The target is a DUF3310 domain-containing protein from Hyphomicrobiales, or possibly one domain of it: MSNLRRDLMFQVFLHVNRELTDFQRAMLKKIVGPDATPETIRDAVVRIGQQIKLLSDAGWKPNREPGDQVLKPNHYDRLPMEPTYFLVESGGYHWCIENAFKYLCRFPWKNGIEDLGKSSRNLLMYQAYVAGDPSWSR

The starting binder is a nanobody: QVQLQESGGGLVQPGGSLRLSCAASGSISSVLAVGWYRQAPGKQREPVAISHRDGVLLYAEPVKGRFTISRDNAQNKVYLQMNSLKPEDTAVYYCWLFHRKGSTSSWGQGTQVTVSS

Computed backbone of the complex, before any changes:
């Protein structure tokens, strides 16, 4: 876990992706930031659940623009450094962390609360995995 | 498509200085970011210094205060001034461009920097 190698690229990711909200930035820092720990990941799960309830109670909807989701995804215009590029170039993350990161980055512009739920699900799977739970992928 | 060629590496004593240059075959003013990575023997390549198109400069903690990234957009060159060099700075240094279109990057071939007594 040589986090110094990843820290600069994560700073660049946050900087170039100006449309990330404060909530997104806070959660991303808890799961991949320089101070990320199993405890901050558990806290991210709690805070994502709180956000889901808040947005659901408010009737919030994602800001989806019409477009070709395969050939020209709308989030290219909002996140110049794609989550996939960052994750591949940084390397070394567990698949569940990578999925959680991706869903956290896209939820305001794609599937909304559903993406937040998927992010939380992957973080829970990761925690079960590191705890040695044989059913972690369920 | 953009080709990058580094120069300026070499052997230097601890405490010494080097200036790395990177010549790009295309415009660097239109790319989202330019920068330098390094790779020490047996280690993964790591980012060192990055210059965003908006003028913001970002540095890895081990090099803050010692390294300065700069660029000449008119000549399509990127520089890394390395001062107060330490043996742990020994690595191959790679020039890097990050393109907004398709989230792709371009890499140079690398230039060796060796810091030893």
């Amino acid at each position: 876990m040589s986090n110094l190698r990843r820290d600069l690229m994560f700073q660049v990711f946050l900087h170039v992706n100006r449309e990330l909200t404060d909530f997104q930035r806070a959660m991303l820092k808890k799961i991949v930031g320089p101070d990320a720990t199993p405890e901050t990941i558990r806290d991210a799960v709690v805070r994502i659940g709180q956000q889901i309830k808040l947005l659901s109670d408010a009737g919030w909807k994602p800001n989806r623009e019409p477009g070709d989701q395969v050939l020209k995804p709308n989030h290219y215009d909002r996140l110049p450094m794609e989550p996939t590029y960052f994750l591949v170039e940084s390397g070394g993350y567990h698949w569940c962390i990578e999925n959680a990161f991706k869903y956290l980055c896209r939820f305001p512009w794609k599937n909304g609360i559903e993406d937040l739920g998927k992010s939380s699900r992957n973080l829970l799977m990761y925690q079960a995995y590191v705890a040695g739970d044989p059913s972690w992928s369920r | 498509q953009v080709q990058l060629q580094e120069s300026g590496g070499g052997l230097v004593q601890p405490g010494g200085s080097l200036r790395l240059s990177c010549a790009a075959s295309g415009s660097i003013s239109s790319v989202l970011a330019v920068g330098w990575y390094r790779q020490a023997p047996g280690k993964q390549r790591e980012p060192v210094a990055i210059s965003h198109r908006d003028g913001v400069l970002l540095y890895a903690e081990p090099v803050k205060g010692r390294f300065t990234i700069s660029r000449d957009n008119a000549q399509n060159k990127v520089y890394l001034q390395m001062n107060s060099l330490k043996p742990e700075d020994t690595a191959v240094y790679y020039c890097w461009l990050f393109h907004r279109k398709g989230s792709t990057s371009s890499w140079g071939q690398g230039t060796q920097v060796t810091v030893s007594s």

Residues are numbered sequentially along each chain, not by an antibody scheme. Every complex here is a computed model, and every outcome is a prediction drawn from it, not a measurement.

The nanobody's CDR2 residues Ile50, His52, Val56 and Leu58 lie along a target helix carrying Leu8, Gln11, Val12, His15 and Val16, while its Asp54 reaches target Arg18. Framework residues, including Pro47, cover that helix around target Arg5. In CDR3, Trp96, Phe98, Ser103 and Ser105 meet a second target patch made of Pro80, Met81, Glu82 and Tyr85. Each design is made from the best so far, called the parent.

Problem: Binder Asp54 forms a hydrogen bond with target His15 and a salt bridge with target Arg18. What happens with glutamine in place of Asp54?

Solution: The design comes out far behind in the prediction, with no reliable placement on the target. Glutamine is longer and uncharged, so it probably fits less well beside the positive arginine.

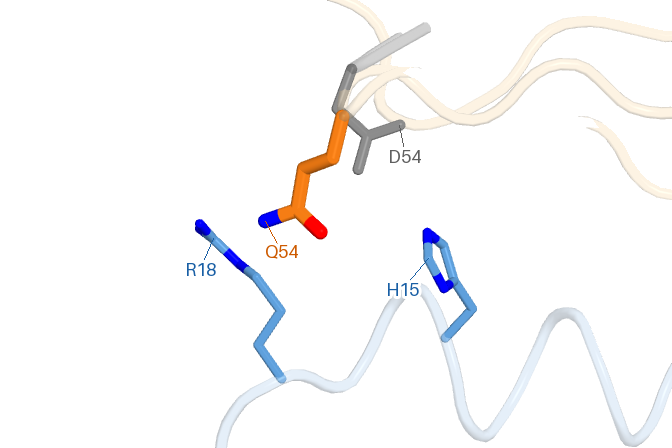
Glutamine in place of Asp54 near target His15 and Arg18, with the old side chain gray, the new one orange and target residues blue. These views use one predicted model apiece and draw its polar contacts as dashes; a bond that most other predictions lack is treated as absent in the text.

Problem: Thr104, in the binder's CDR3, has no steady contact with the target. How does alanine in place of Thr104 fare?

Solution: The design is about level by the score, and the parent stays. Alanine makes no lasting contact either, suggesting that the threonine hydroxyl contributes little.

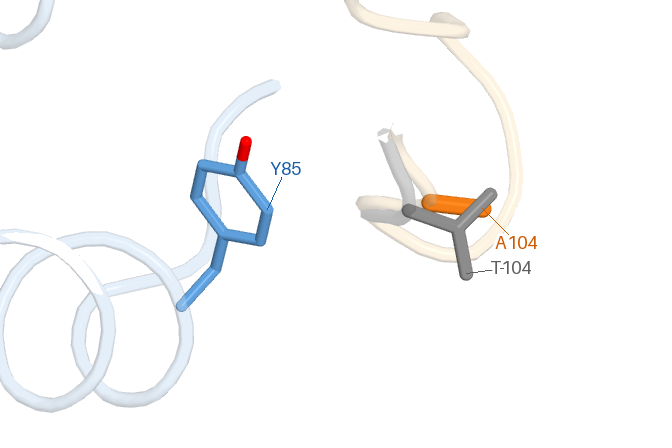
Alanine in place of Thr104, with target Tyr85.

Problem: Binder Ser103 hydrogen-bonds to the backbone of target Pro80 and Glu82 and rests against Glu82 and Tyr85. What does tyrosine in place of Ser103 do?

Solution: The modelled interaction gets much weaker, and no convincing complex forms. Tyrosine keeps a hydroxyl, but its ring likely carries that group too far out to make serine's close backbone bonds.

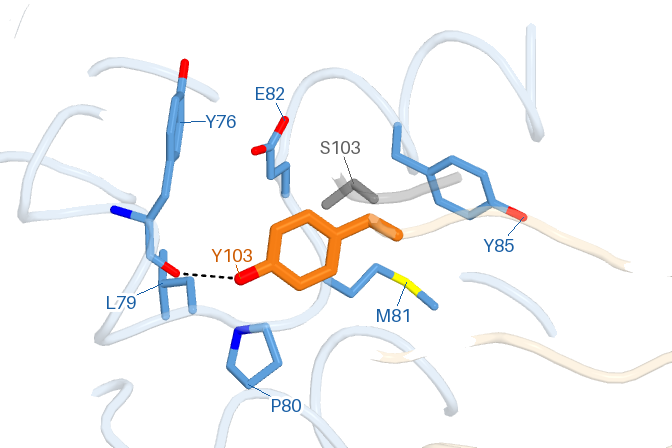
Tyrosine in place of Ser103, with target Pro80, Met81, Glu82 and Tyr85.

Problem: Binder Asp54 bonds with target His15 and Arg18, while binder Arg100 only grazes target Pro80. What follows from lysine in place of Asp54 and methionine in place of Arg100?

Solution: This design is predicted to bind far more weakly, and its position is uncertain. Repulsion between lysine and target Arg18 is plausible, though the methionine may also contribute.

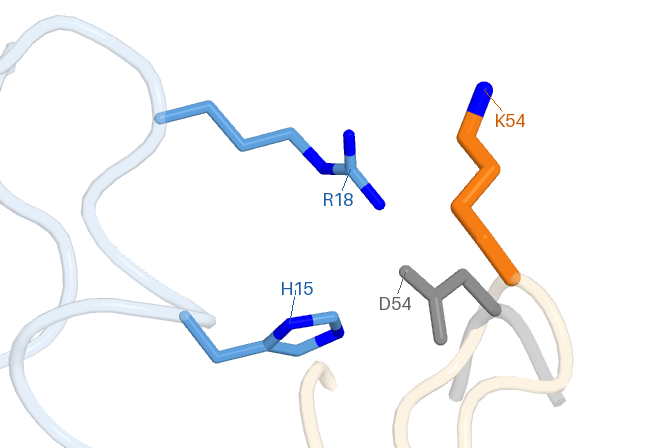
Lysine in place of Asp54, with target His15 and Arg18.

Problem: Binder Arg100 brushes target Pro80, and binder Ser103 bonds to the target backbone there. How do lysine in place of Arg100 and leucine in place of Ser103 perform?

Solution: The pair is far inferior by the score and yields no dependable pose. Lysine preserves the charge, whereas leucine removes a bonding hydroxyl, making it the likelier cause, although neither is tested alone.

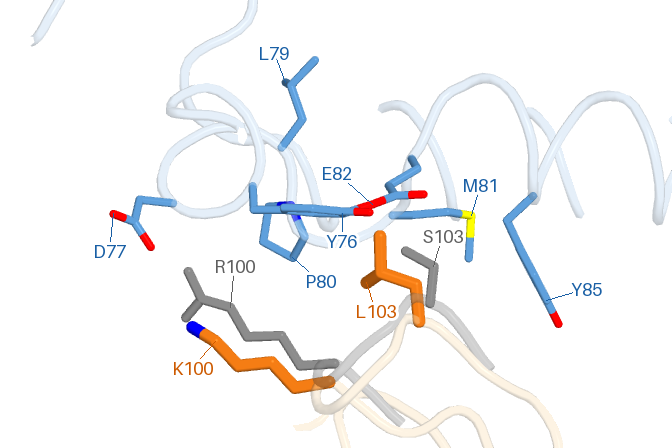
Leucine in place of Ser103 and lysine in place of Arg100, overlaid on the parent's pose near target Asp77, Pro80, Glu82 and Tyr85.

Problem: Besides its backbone bonds, binder Ser103 touches the aromatic target residue Tyr85. What about phenylalanine in place of Ser103?

Solution: The prediction puts it far behind, without a settled binding mode. Like tyrosine, phenylalanine seems too bulky here, and its side chain cannot replace serine's hydrogen bonds.

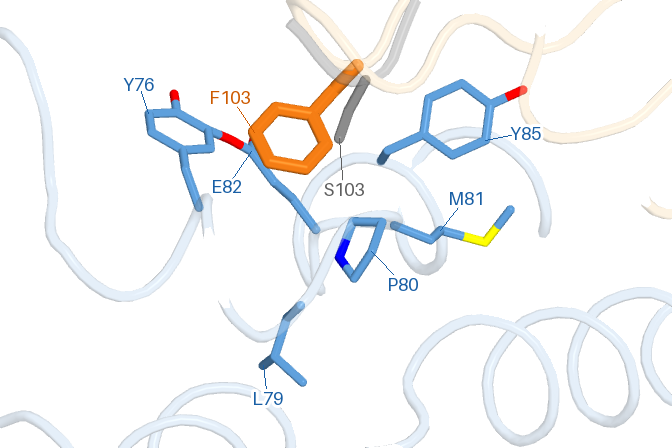
Phenylalanine in place of Ser103, overlaid on the parent's pose near target Pro80, Glu82 and Tyr85.

Problem: Leu57, in the binder's CDR2, makes no consistent target contact. What is the effect of serine in place of Leu57?

Solution: The design comes out ahead in the prediction and becomes the parent. Ser57 does not engage the target either, so contacts do not explain the gain. An indirect effect on the shape of CDR2 is possible.

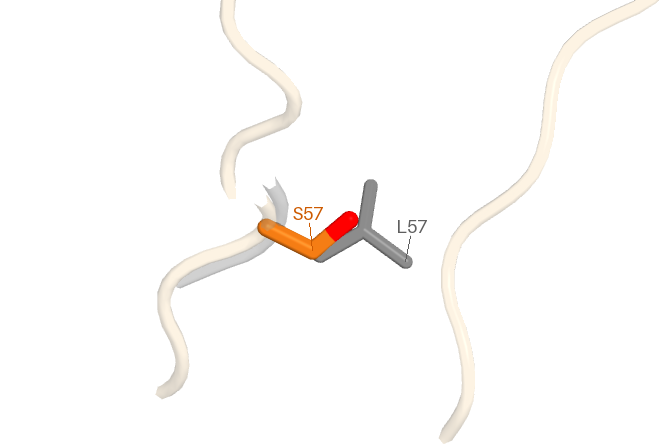
Serine in place of Leu57, with no target residue near enough to draw.

Problem: Binder His52 lies against target His15 and Val16. How does tyrosine in place of His52 compare?

Solution: It is far inferior by the score. Tyr52 keeps both contacts and adds target Val12. Binder Leu58 shifts from Val12 to target Leu8, which binder Ile50 releases. Elsewhere, binder Leu32 reaches target Pro80 and binder Ser105 bonds to target Tyr85. The larger ring may disturb its neighbours' fit on the helix, outweighing the added contacts.

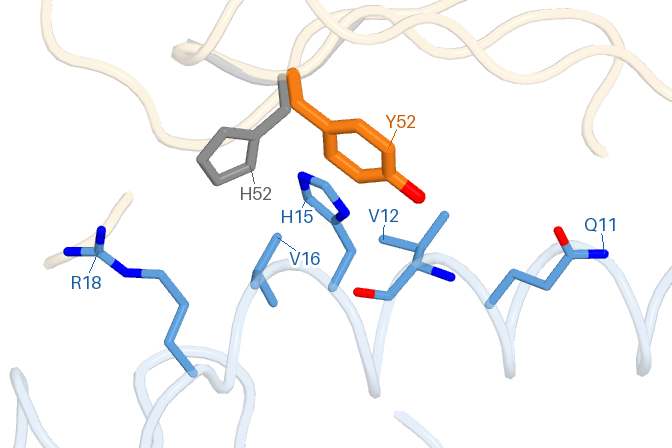
Tyrosine in place of His52, with target Val12, His15, Val16 and Arg18.

Problem: Binder Ile50 sits against target Leu8 and Val12, and binder Tyr59 skims target Leu8 and Gln11. What comes of aspartate in place of both Ile50 and Tyr59?

Solution: Predicted binding is much weaker, and the model cannot place the binder with confidence. Burying a charge against the hydrophobic helix face is probably costly, but the two mutations cannot be judged separately.

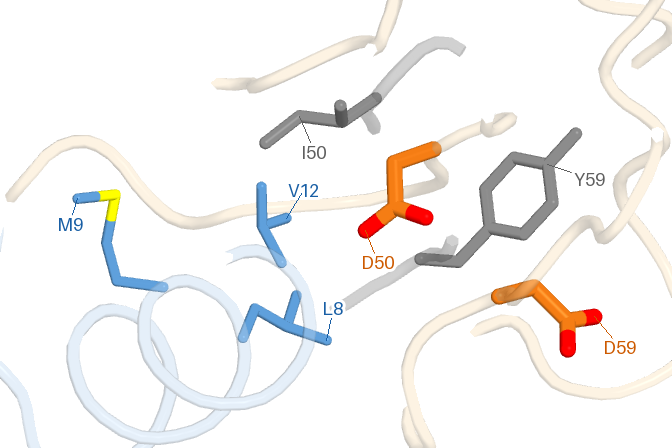
Aspartate in place of Ile50 and Tyr59, with target Leu8, Met9 and Val12.

Problem: Binder Leu58 touches target Gln11 and Val12, and binder Ser103 bonds to the backbone of target Pro80 and Glu82. What results from valine in place of Leu58 and threonine in place of Ser103?

Solution: The design falls far behind in the prediction, with no trustworthy pose. Valine may be too short to reach the helix, and threonine's extra methyl may crowd the target loop. Either or both could be responsible.

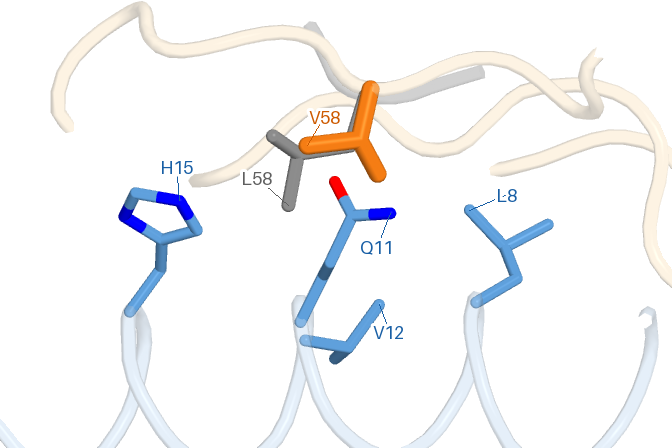
Valine in place of Leu58, with target Leu8, Gln11, Val12 and His15.

Problem: Binder Phe98 nestles against target Met81 and Tyr85. What happens with serine in place of Phe98?

Solution: The modelled interaction weakens sharply, leaving no well-defined complex. A small polar side chain presumably cannot cover the hydrophobic surface that the ring occupies.

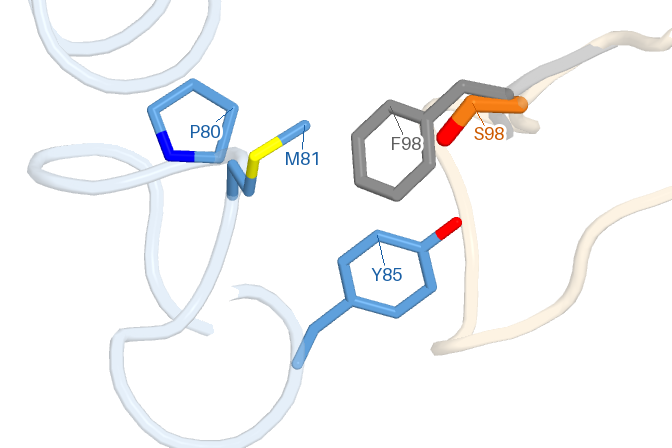
Serine in place of Phe98, overlaid on the parent's pose near target Pro80, Met81 and Tyr85.

Problem: Binder Leu58 meets the target helix at Gln11 and Val12. How does tryptophan in place of Leu58 fare?

Solution: This design is predicted to bind more tightly and becomes the parent, retaining Ser57. Trp58 spans target Leu8, Gln11, Val12 and His15 and hydrogen-bonds to Gln11. Nearby contacts adjust: binder Ile50 trades target Leu8 for His15, and binder Asp54 loses its hydrogen bond to that histidine. The broad indole likely helps by covering successive helical turns while offering a polar NH.

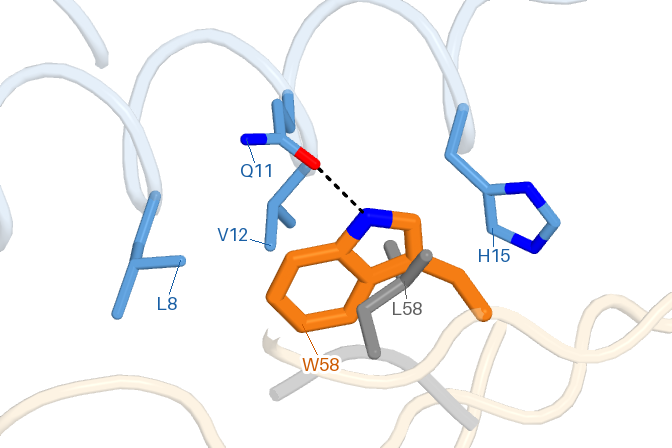
Tryptophan in place of Leu58, with target Leu8, Gln11, Val12 and His15.

Problem: In this parent, binder Phe98 contacts target Val16, Pro80, Met81 and Tyr85. What does lysine in place of Phe98 do?

Solution: By the score it is far inferior, and its placement is unresolved. Lysine has length but brings a charge into a largely nonpolar site. Together with the serine result, this suggests a need for hydrophobic bulk.

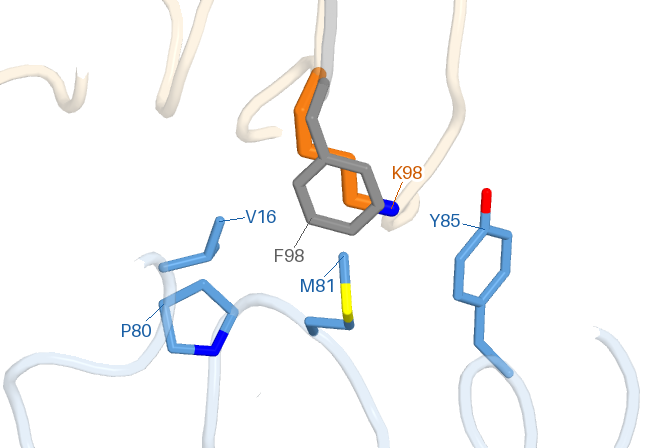
Lysine in place of Phe98, overlaid on the parent's pose near target Val16, Pro80, Met81 and Tyr85.

Problem: His99, in the binder's CDR3, has no regular partner on the target. What follows from tyrosine in place of His99?

Solution: The design is predicted to bind much more weakly, with no clear docking arrangement. Direct contacts offer no explanation, though histidine may help shape the loop that presents binder Phe98 and Ser103.

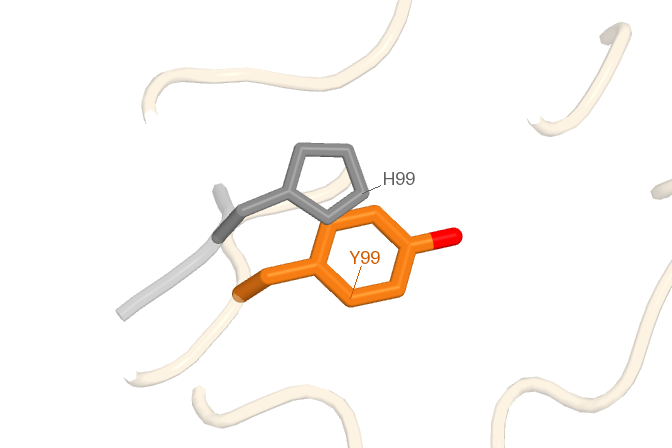
Tyrosine in place of His99, overlaid on the parent's pose, with no target residue near enough to draw.

Problem: Binder Lys101, in the same loop, makes no sustained target contact. How does arginine in place of Lys101 compare?

Solution: It lands far behind in the prediction and lacks a reliable pose. The charge is unchanged, and the contacts do not account for the loss.

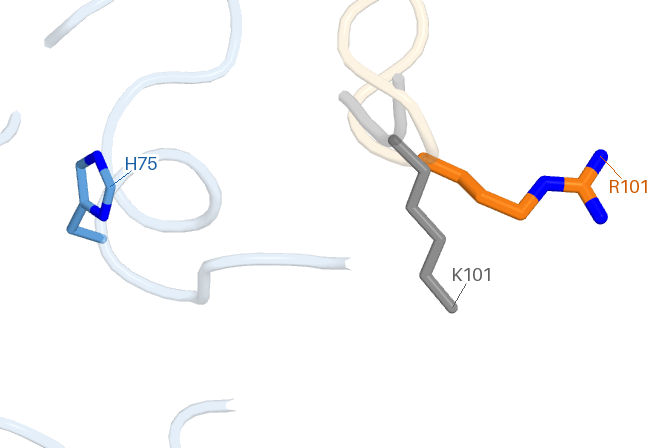
Arginine in place of Lys101, with target His75.

Problem: Binder Asp54 now has only its salt bridge to target Arg18. What is the effect of tryptophan in place of Asp54?

Solution: The modelled interaction gets far weaker, and no credible complex emerges. Every replacement tried here is larger than aspartate and lacks its negative charge, so size, charge or loop shape could each matter.

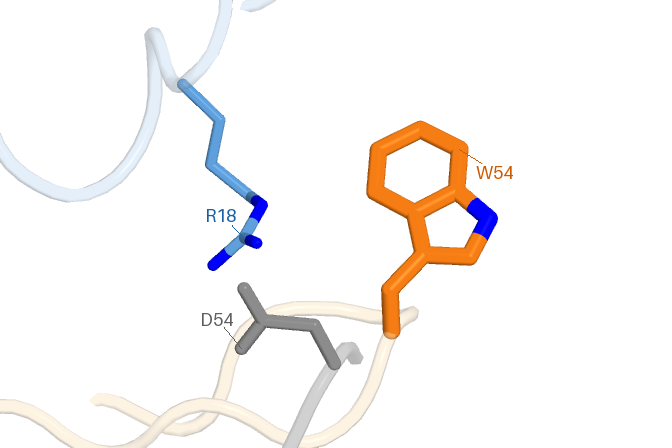
Tryptophan in place of Asp54, with target Arg18.

Problem: Binder Ala33 just reaches target Val16, and binder His99 has no steady target contact. What comes of leucine in place of Ala33 with tyrosine in place of His99?

Solution: The design is inferior by the score, though less severely than with Tyr99 alone. Leu33 presses against target Val16, while Tyr99 finds no lasting partner. Binder Leu32 loses Val16, and binder Ile50 and His52 lose target His15. The leucine may partly offset the tyrosine's cost while displacing its neighbours.

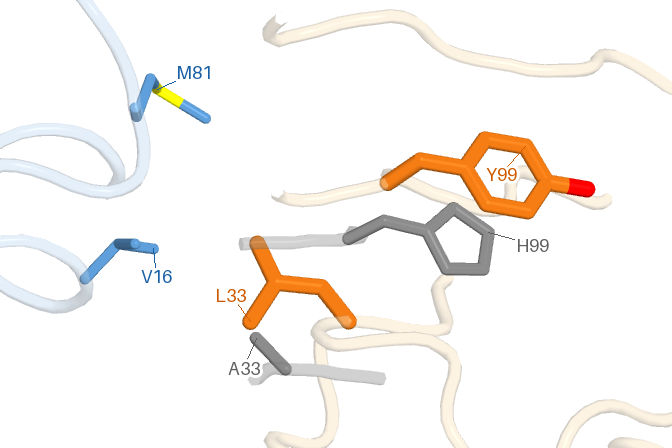
Leucine in place of Ala33 and tyrosine in place of His99, with target Val16 and Met81.

Problem: Binder Leu32 touches target Val16 and Pro80, and binder Val56 rests on target His15 and hydrogen-bonds to it through its own backbone. How do valine in place of Leu32 and glycine in place of Val56 perform?

Solution: The design is superior by the score, and both mutations are kept. Val32 retains only Pro80, and Gly56 makes just glancing contact with target His15 and Arg18. Binder Asp54 loses its salt bridge, while the backbone of binder Gly55 gains a hydrogen bond to Arg18. Glycine may let CDR2 settle differently, but neither mutation can be credited alone.

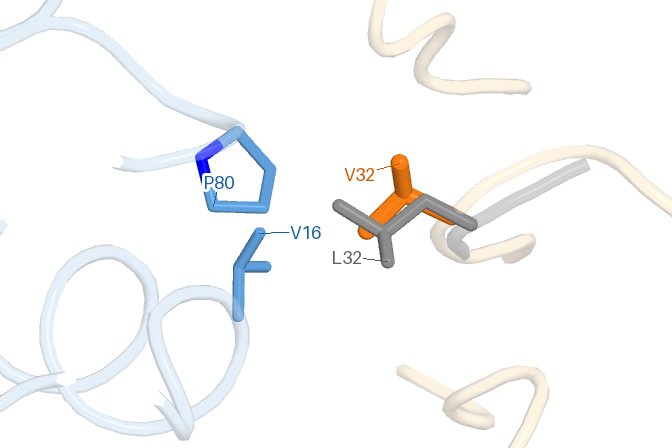
Valine in place of Leu32, with target Val16 and Pro80.

The best design overall carries Val32, Gly56, Ser57 and Trp58, and comes out far ahead of the start in the prediction, with a confidently modelled interface. Its sequence is: QVQLQESGGGLVQPGGSLRLSCAASGSISSVVAVGWYRQAPGKQREPVAISHRDGGSWYAEPVKGRFTISRDNAQNKVYLQMNSLKPEDTAVYYCWLFHRKGSTSSWGQGTQVTVSS

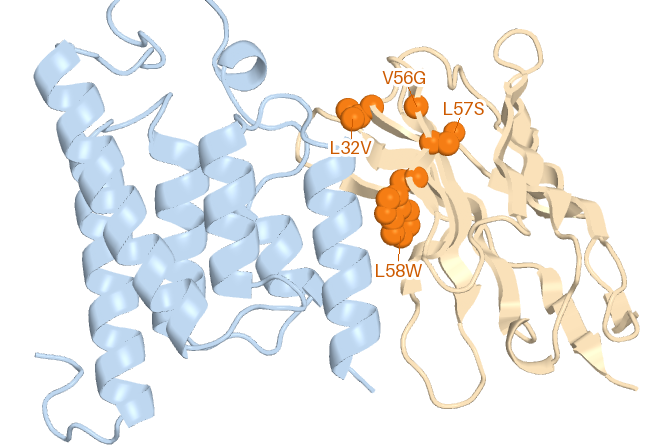
The whole final complex, with the target pale blue, the binder pale orange and the side chains that differ from the start as orange spheres.

The predictions favor a binder that covers both the target helix from Arg5 to Val16 and the patch from Pro80 to Tyr85. On the helix, they favor a broad, hydrogen-bonding aromatic at binder position 58, alongside hydrophobic Ile50 and histidine rather than tyrosine at 52. Aspartate is preferred at binder position 54, although its salt bridge is absent from the best design. At the second patch, they favor a hydrophobic ring at binder position 98 and a small serine at 103 that bonds to the target backbone. In the final model, binder Arg100 also forms a salt bridge with target Glu19.

Smaller side chains are favored at binder position 57 and, as a pair, at 32 and 56. The predictions argue against bulk at 103, polar or charged replacements at 98, larger neutral or positive residues at 54 and, less certainly, acidic residues at 50 and 59. They also favor keeping binder His99 and Lys101, where mutations can be costly even without steady target contacts.